The target is the pre-rRNA-processing protein TSR2 from Nematocida. The site is a mostly helical surface with a mix of acidic, small polar and hydrophobic side chains.

Target sequence: MLGVDASSKLFFTAIMGWEPITDMIEEGLAPEEIDVISASISDTLSEFGRINKTDSIVLDLEDFLHSVFEEYGVSVSDELLSELVELVMKIHNTKNKNRE

Starting antibody Fv: VH: EVKLVESGGGLVQPGGSLTLSCATSGFTVSDYIMYWVRQTPEKRLEWVAYIYRKSERTYYSDAVKGRFTISRDNAKNTLFLQMSRLKSEDTAVYYCARNEYFRMDYWGQGTSVTVSS VL: DVVMTQTPLSLPVSLGDQASISCRSSQSVNPFLRFYQPHWYLQKPGQSPKLLIYKVSNRASGVPDRFSGSGSGTDFTLKISRVEAEDLGVYFCSQIGLRQQITFGGGTKLEIK

Predicted complex (target, then binder):
Amino acid sequence: MLGVDASSKLFFTAIMGWEPITDMIEEGLAPEEIDVISASISDTLSEFGRINKTDSIVLDLEDFLHSVFEEYGVSVSDELLSELVELVMKIHNTKNKNRE
Amino acid sequence: EVKLVESGGGLVQPGGSLTLSCATSGFTVSDYIMYWVRQTPEKRLEWVAYIYRKSERTYYSDAVKGRFTISRDNAKNTLFLQMSRLKSEDTAVYYCARNEYFRMDYWGQGTSVTVSS
Amino acid sequence: DVVMTQTPLSLPVSLGDQASISCRSSQSVNPFLRFYQPHWYLQKPGQSPKLLIYKVSNRASGVPDRFSGSGSGTDFTLKISRVEAEDLGVYFCSQIGLRQQITFGGGTKLEIK
């Protein structure tokens, strides 16, 4: 699969609506790379049920996003990064609320 | 055609200084993260420094931090590595490399730096 | 802190043989980065390194399909289905850690028996 499942599309939409993304696109972040980021999130999180705020995978996600976006040289506050992480977790947990 | 050409290497004594240049063509140097990577006489590859795209933030490996400075002249499409307080362990072939999405897709031919008395 | 270990250090082959090179990371990388690594580089005699495989299994432009990469977690493999003379040289794997630090493996020399 091209990694374009329903979760991956929701994560893509979340990233595209995130305030700093425009500056990163101007610095060379291609939409195709946002697809890859979204697919990575979807694939990795598919191994988990509901995720609590304190779970170590949340820190792994924060570190991942920081690392990927740092490539583009845009300074992102911890608060802005946390907002994206929280939205991703909300999307994931909503999908897992009614299923195992 | 993407091309990177390093120059400025040579023989220096410990404590000396040297500036390496990387002339680039076929791309705009400020659109890419640019690295200096060195290959030791034992043939191990080690990253040395990199400079971000337009933000121009710079990062250094622990081995060179405080002694080396990476910079770029966007008008001349040229990358630089200013090296000072050179040590024998800095002996290596120095490559400039273009980075795209966590990978170094183009490398120069390298310039040799030998630090010995 | 991350160490990349390549085996074997030297791989003598006859032309036409299959070759396999292993690369191991000393610790698991961030699970979300598994699509972003490892990369493989080939340094032919007298030349600079050139990108061969990126993001585990993707061949760089102009790289023939006899090269394939695989693996996950901490264990990665590069395979050459039928070695040709132009494939001789030193192969390096690489991994990105936190803060964009790149770690290279120690290299594997592919050479004629």

Binder residues are marked HC (heavy chain) or LC (light chain) and numbered sequentially along each chain; unmarked residues are the target's. Every structure and outcome here reflects how a prediction model sees the interface, and none was measured in a lab.

## Trial 1: HC Y101S, LC N30L, LC R34S, LC Y36F

Combining HC Y101S in CDR-H3 with LC N30L, LC R34S and LC Y36F in CDR-L1 makes the design less likely to bind, by the model. Neither it nor the start is reliably placed on the target, so contacts cannot explain the drop.

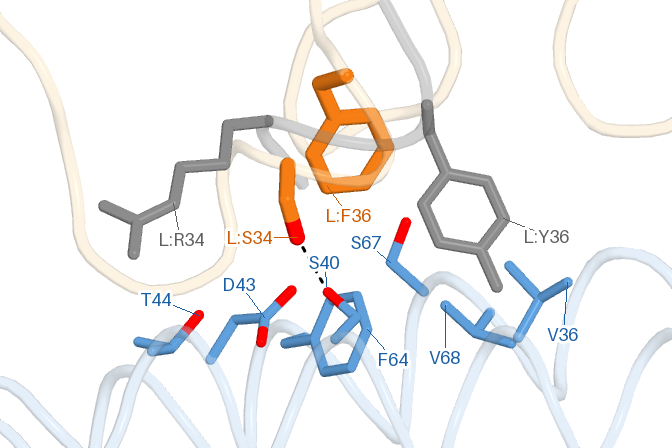
LC Y36F and LC R34S near target V36, S40, D43 and F64, with old side chains gray, new ones orange and target residues blue. Dashes in these pictures mark polar contacts in a single prediction; some don't hold up in repeat predictions, and the text doesn't count them.

## Trial 2: LC F32M

With LC F32M in CDR-L1, the model finds binding less likely than for the start. A flexible thioether replaces an aromatic ring, but there is no settled pose to interpret.

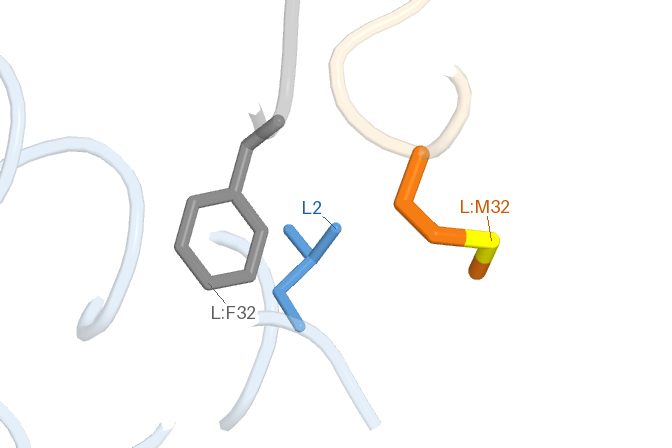
LC F32M near target L2, with the old binder laid onto the new pose.

## Trial 3: LC L33T

LC L33T leaves the design about as likely to bind, by the model. Placement stays uncertain with this smaller, more polar CDR-L1 side chain, and the start remains the best design so far.

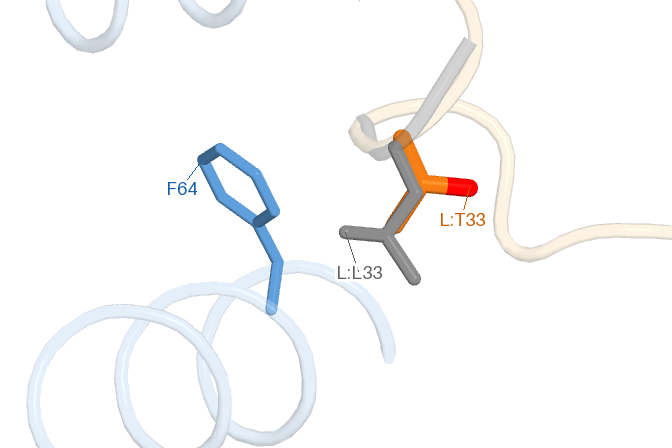
LC L33T beside target F64.

## Trial 4: HC Y50F, HC Y101H, LC Q100K, LC I102V

Together, HC Y50F, HC Y101H, LC Q100K and LC I102V make binding more likely in the model's view, and all four are carried forward. The Fv now has a defined pose. In CDR-L3, LC K100 forms a salt bridge with E71 and hydrogen bonds to the side chain and backbone of S67. In CDR-H3, HC H101 rests against E33 and hydrogen bonds to it.

HC F50 and LC V102 make no consistent contact. A cation and a hydrogen bond donor plausibly suit these glutamates, though no substitution can be credited alone.

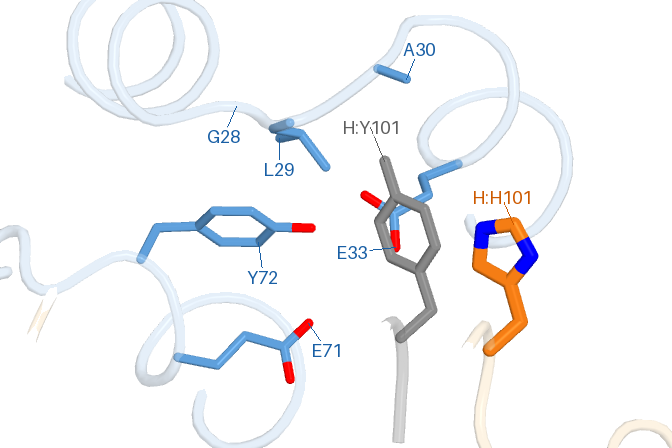
HC Y101H with target E33, E71 and Y72.

## Trial 5: LC L33V, LC L98G

The pair LC L33V and LC L98G is less likely to bind than the best design so far, by the model. LC L33 lay against F64, while LC L98 in CDR-L3 touched D63 and S67 and hydrogen bonded to S67 through its backbone. The pose becomes uncertain, perhaps because the shorter residues offer less packing surface.

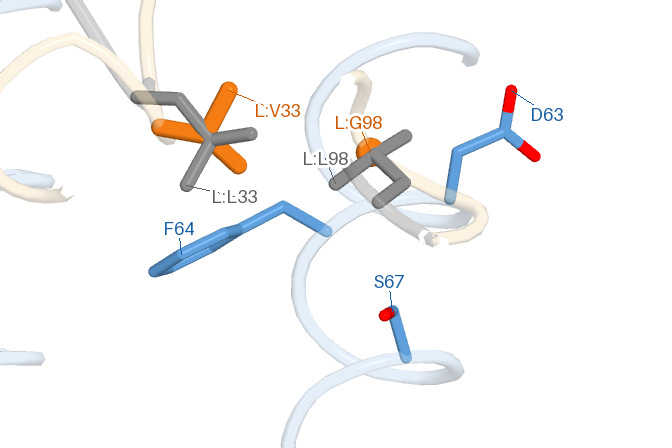
LC L98G and LC L33V with target D63, F64 and S67.

## Trial 6: LC F32S

LC F32S alone makes the design far less likely to bind, according to the model. LC F32 nestled among I41, T44, L45, I57, D60, L61 and F64, with a backbone hydrogen bond to S40. Serine probably cannot fill this largely hydrophobic pocket, and no dependable pose remains.

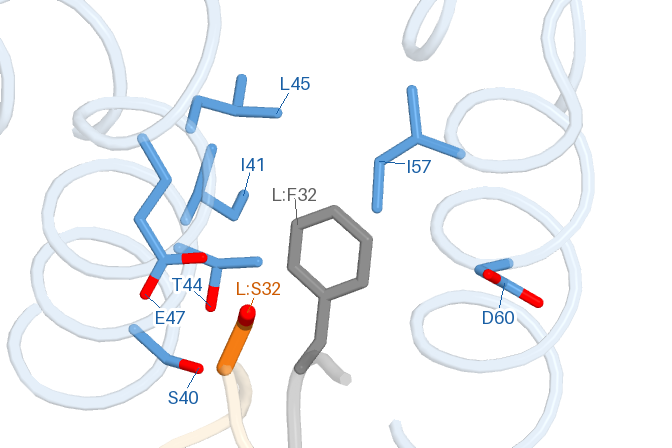
LC F32S laid onto the earlier design's pose, near target I41, T44, L45 and I57.

## Trial 7: HC Y52R, LC P31L, LC F32W, LC R34K

The model rates a design with HC Y52R, LC P31L, LC F32W and LC R34K far less likely to bind. Previously, HC Y52 in CDR-H2 touched E70 and E71 and hydrogen bonded to E70, LC P31 met I57 and D60, and LC R34 paired with E47. The Fv loses its defined placement. Tryptophan may be too bulky for the LC F32 pocket, but its effect is not isolated.

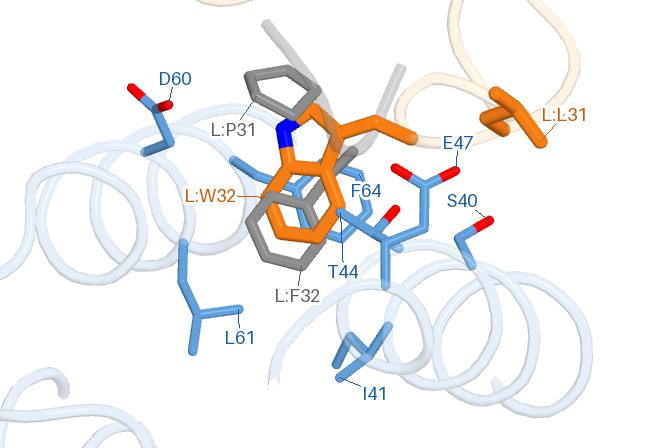
LC F32W and LC P31L with target I41, T44, D60, L61 and F64.

## Trial 8: HC E56S, LC V29L

HC E56S in CDR-H2 and LC V29L in CDR-L1 give a design far more likely to bind, by the model, and both are kept. Neither position steadily touches the target before or after, but LC F35 gains contact with L2, A39 and S40. The benefit may be indirect: leucine could adjust CDR-L1, and losing a carboxylate could ease repulsion from the acidic target.

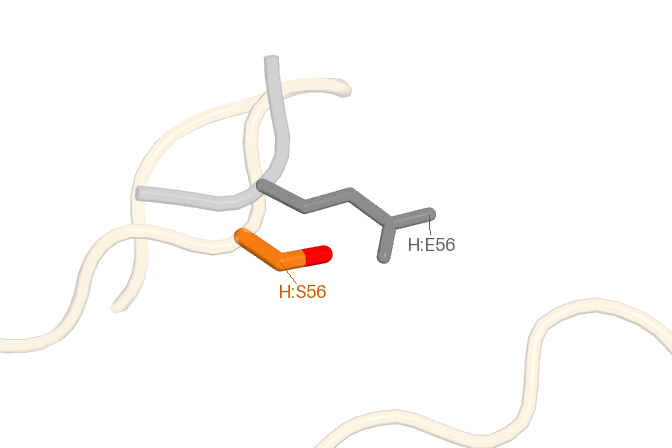
HC E56S, with no target residue close enough to draw.

## Trial 9: HC R53K, LC F32D, LC F35Q, LC L98S

Binding is predicted to be far less likely with HC R53K, LC F32D, LC F35Q and LC L98S. HC R53 had a salt bridge to E71 and a hydrogen bond to Y72. The LC substitutions all turn hydrophobic contact residues polar, and the pose is no longer clear. Burying aspartate in the LC F32 pocket would probably be costly, though any of the four may contribute.

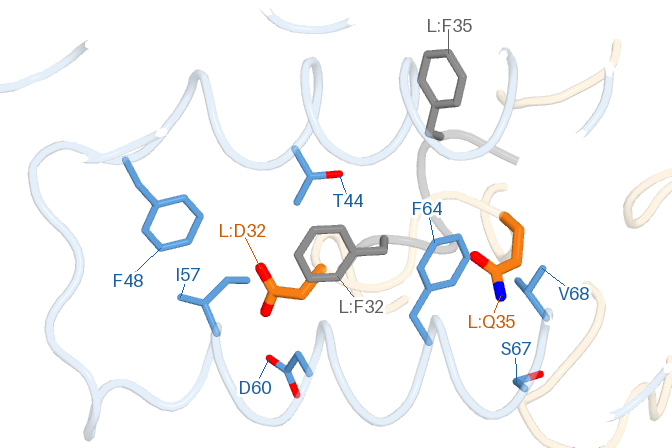
LC F32D and LC F35Q laid onto the earlier design's pose, with target T44, I57, D60 and F64.

## Trial 10: HC R57K, HC F102Y, LC L33M, LC L98F

HC R57K, HC F102Y, LC L33M and LC L98F leave the design far less likely to bind, by the model. HC R57 held E70 by a salt bridge and a hydrogen bond to its backbone, whereas lysine only grazes G73 and S75. LC F98 loses leucine's contacts with D63 and S67, and LC F35 leaves A39.

HC Y102 trades packing against V68 for a hydrogen bond to that residue's backbone, and LC M33 still meets F64. The new bond apparently does not offset the losses.

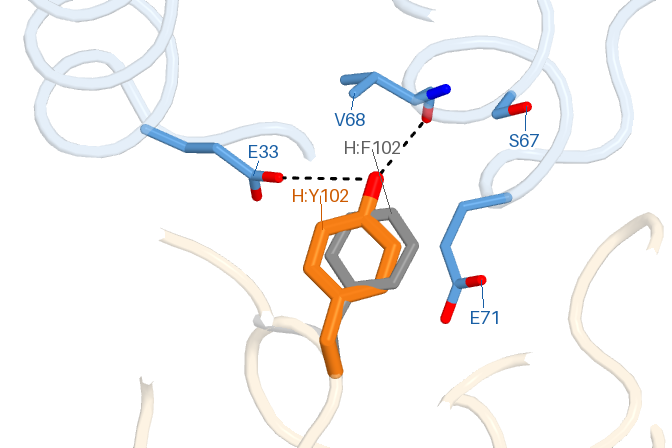
HC F102Y near target E33, S67, V68 and E71, with the old binder laid onto the new pose.

## Trial 11: LC R34S

On its own, LC R34S makes binding far less likely in the prediction. Arginine formed a salt bridge with E47, and with serine the Fv has no reliable pose. This suggests that a long, positive side chain matters beside this acidic stretch.

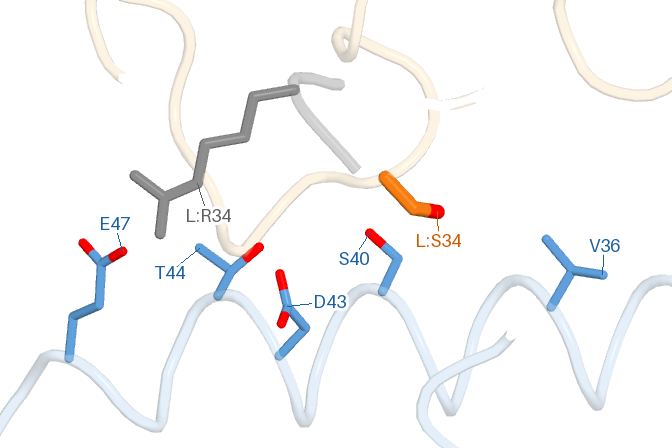
LC R34S laid onto the earlier design's pose, near target D43, T44 and E47.

## Trial 12: LC Y36F

By the model, the LC Y36F variant is far less likely to bind. Tyrosine touched V36 and F64, while phenylalanine keeps only F64. The pose shifts, and HC Y52 and HC R53 lose their contacts with E71, including the latter's salt bridge. The hydroxyl seems to help position the whole Fv.

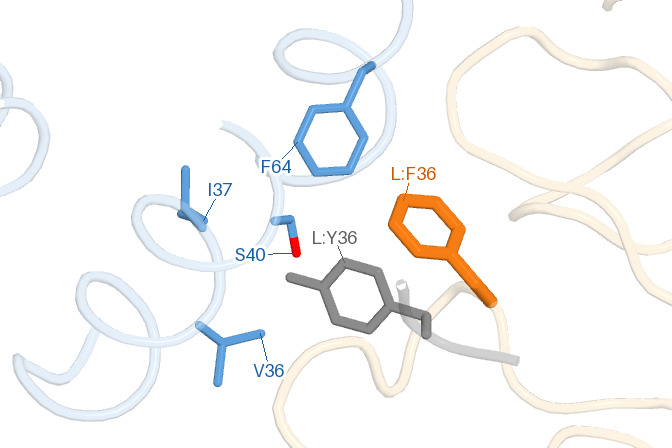
LC Y36F with target V36, I37, S40 and F64.

## Trial 13: HC I33L, HC H101K, LC R34S, LC Y36F

A design carrying HC I33L, HC H101K, LC R34S and LC Y36F is far less likely to bind, the model predicts. HC I33 in CDR-H1 lay against E71, and HC H101 against E33; now the placement is unresolved. Each LC substitution is already damaging alone, so this says little about the HC pair.

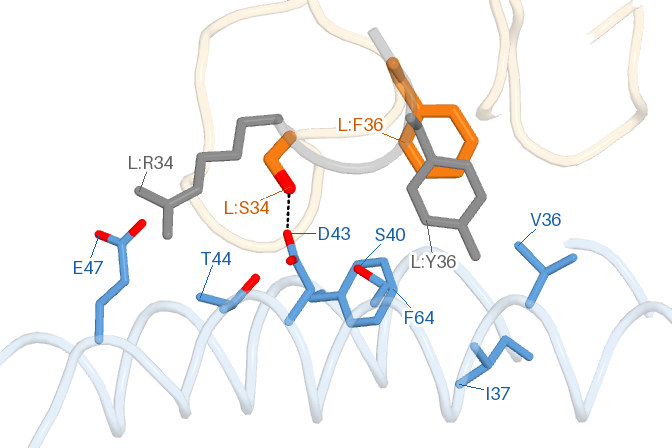
LC Y36F and LC R34S with target V36, D43, E47 and F64.

## Trial 14: HC N99Y

HC N99Y in CDR-H3 makes the design more likely to bind, by the model, and is carried forward. Asparagine had no lasting contact, whereas tyrosine lies against E71 and hydrogen bonds to it, presumably thanks to its longer reach. LC K100 also gains packing with E71, and HC H101 regains a hydrogen bond to E33, although HC R53 loses its salt bridge with E71.

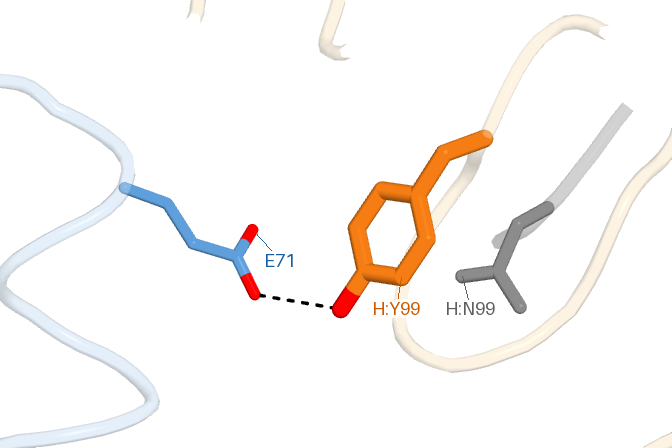
HC N99Y beside target E71.

## Trial 15: LC L33I

With LC L33I, the model judges binding far less likely than for the best design so far. Both isomers touch F64, but LC F35 loses contact with A39. Branching nearer the backbone may disturb CDR-L1, though the contacts hardly explain so large a drop.

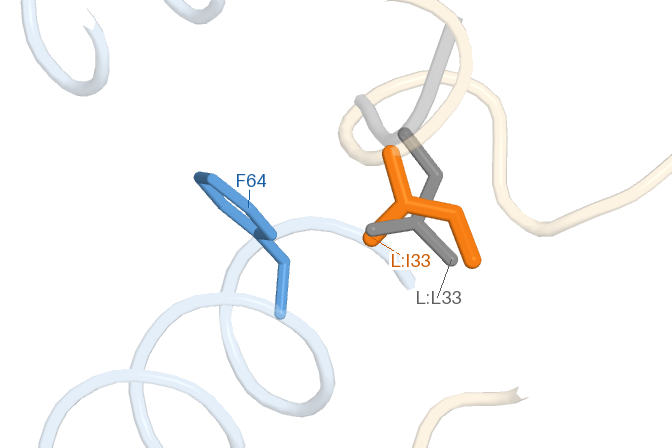
LC L33I next to target F64.

## Trial 16: HC Y52W, HC Y99E, LC F32K, LC Y36K

The combination of HC Y52W, HC Y99E, LC F32K and LC Y36K is far less likely to bind, by the model. The replaced tyrosines hydrogen bonded to E70, E71 and E33, respectively, and no clear pose survives. A carboxylate facing E71 and a charge in the hydrophobic pocket are both plausible causes.

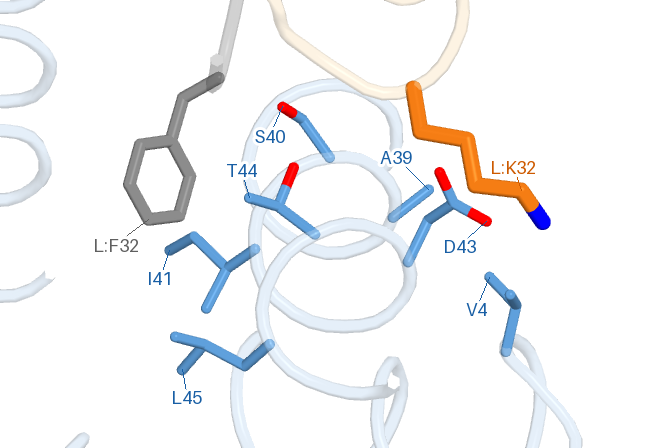
LC F32K laid onto the earlier design's pose, near target S40, I41, T44 and L45.

## The resulting design

The best design overall comes from trial 14 and carries HC Y50F, HC E56S, HC N99Y, HC Y101H, LC V29L, LC Q100K and LC I102V. Its interface is confidently predicted, and by the model it is far more likely to bind than the start.

Final sequence: VH: EVKLVESGGGLVQPGGSLTLSCATSGFTVSDYIMYWVRQTPEKRLEWVAFIYRKSSRTYYSDAVKGRFTISRDNAKNTLFLQMSRLKSEDTAVYYCARYEHFRMDYWGQGTSVTVSS VL: DVVMTQTPLSLPVSLGDQASISCRSSQSLNPFLRFYQPHWYLQKPGQSPKLLIYKVSNRASGVPDRFSGSGSGTDFTLKISRVEAEDLGVYFCSQIGLRKQVTFGGGTKLEIK

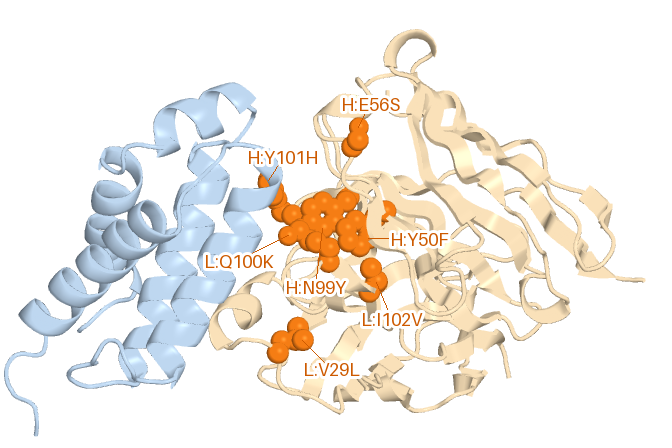
The whole final complex, with the target pale blue, the binder pale orange and side chains that differ from the start as orange spheres.

## What the target wants

The predictions favor a hydrophobic anchor from CDR-L1: phenylalanine at LC 32 among I41, L45, I57, L61 and F64. Around it, they favor leucine at LC 33 against F64, phenylalanine at LC 35 over A39 and S40, and tyrosine at LC 36, which touches V36 and F64 and hydrogen bonds to E33. Leucine at LC 98 adds packing along D63, F64 and S67.

The acidic residues are best matched by cations and hydrogen bond donors. LC R34 pairs with D43 in the final model and E47 in earlier ones. LC K100 and HC Y99 engage E71, HC Y52 and HC R57 engage E70, HC H101 and LC K55 meet E33, and HC K54 pairs with E27.

The predictions disfavor small polar replacements at LC 32 and LC 34, and probably charges at LC 32, although those appear only alongside other substitutions. Even conservative changes in CDR-L1 call for caution: removing the LC Y36 hydroxyl or swapping LC L33 for isoleucine makes predicted binding far less likely.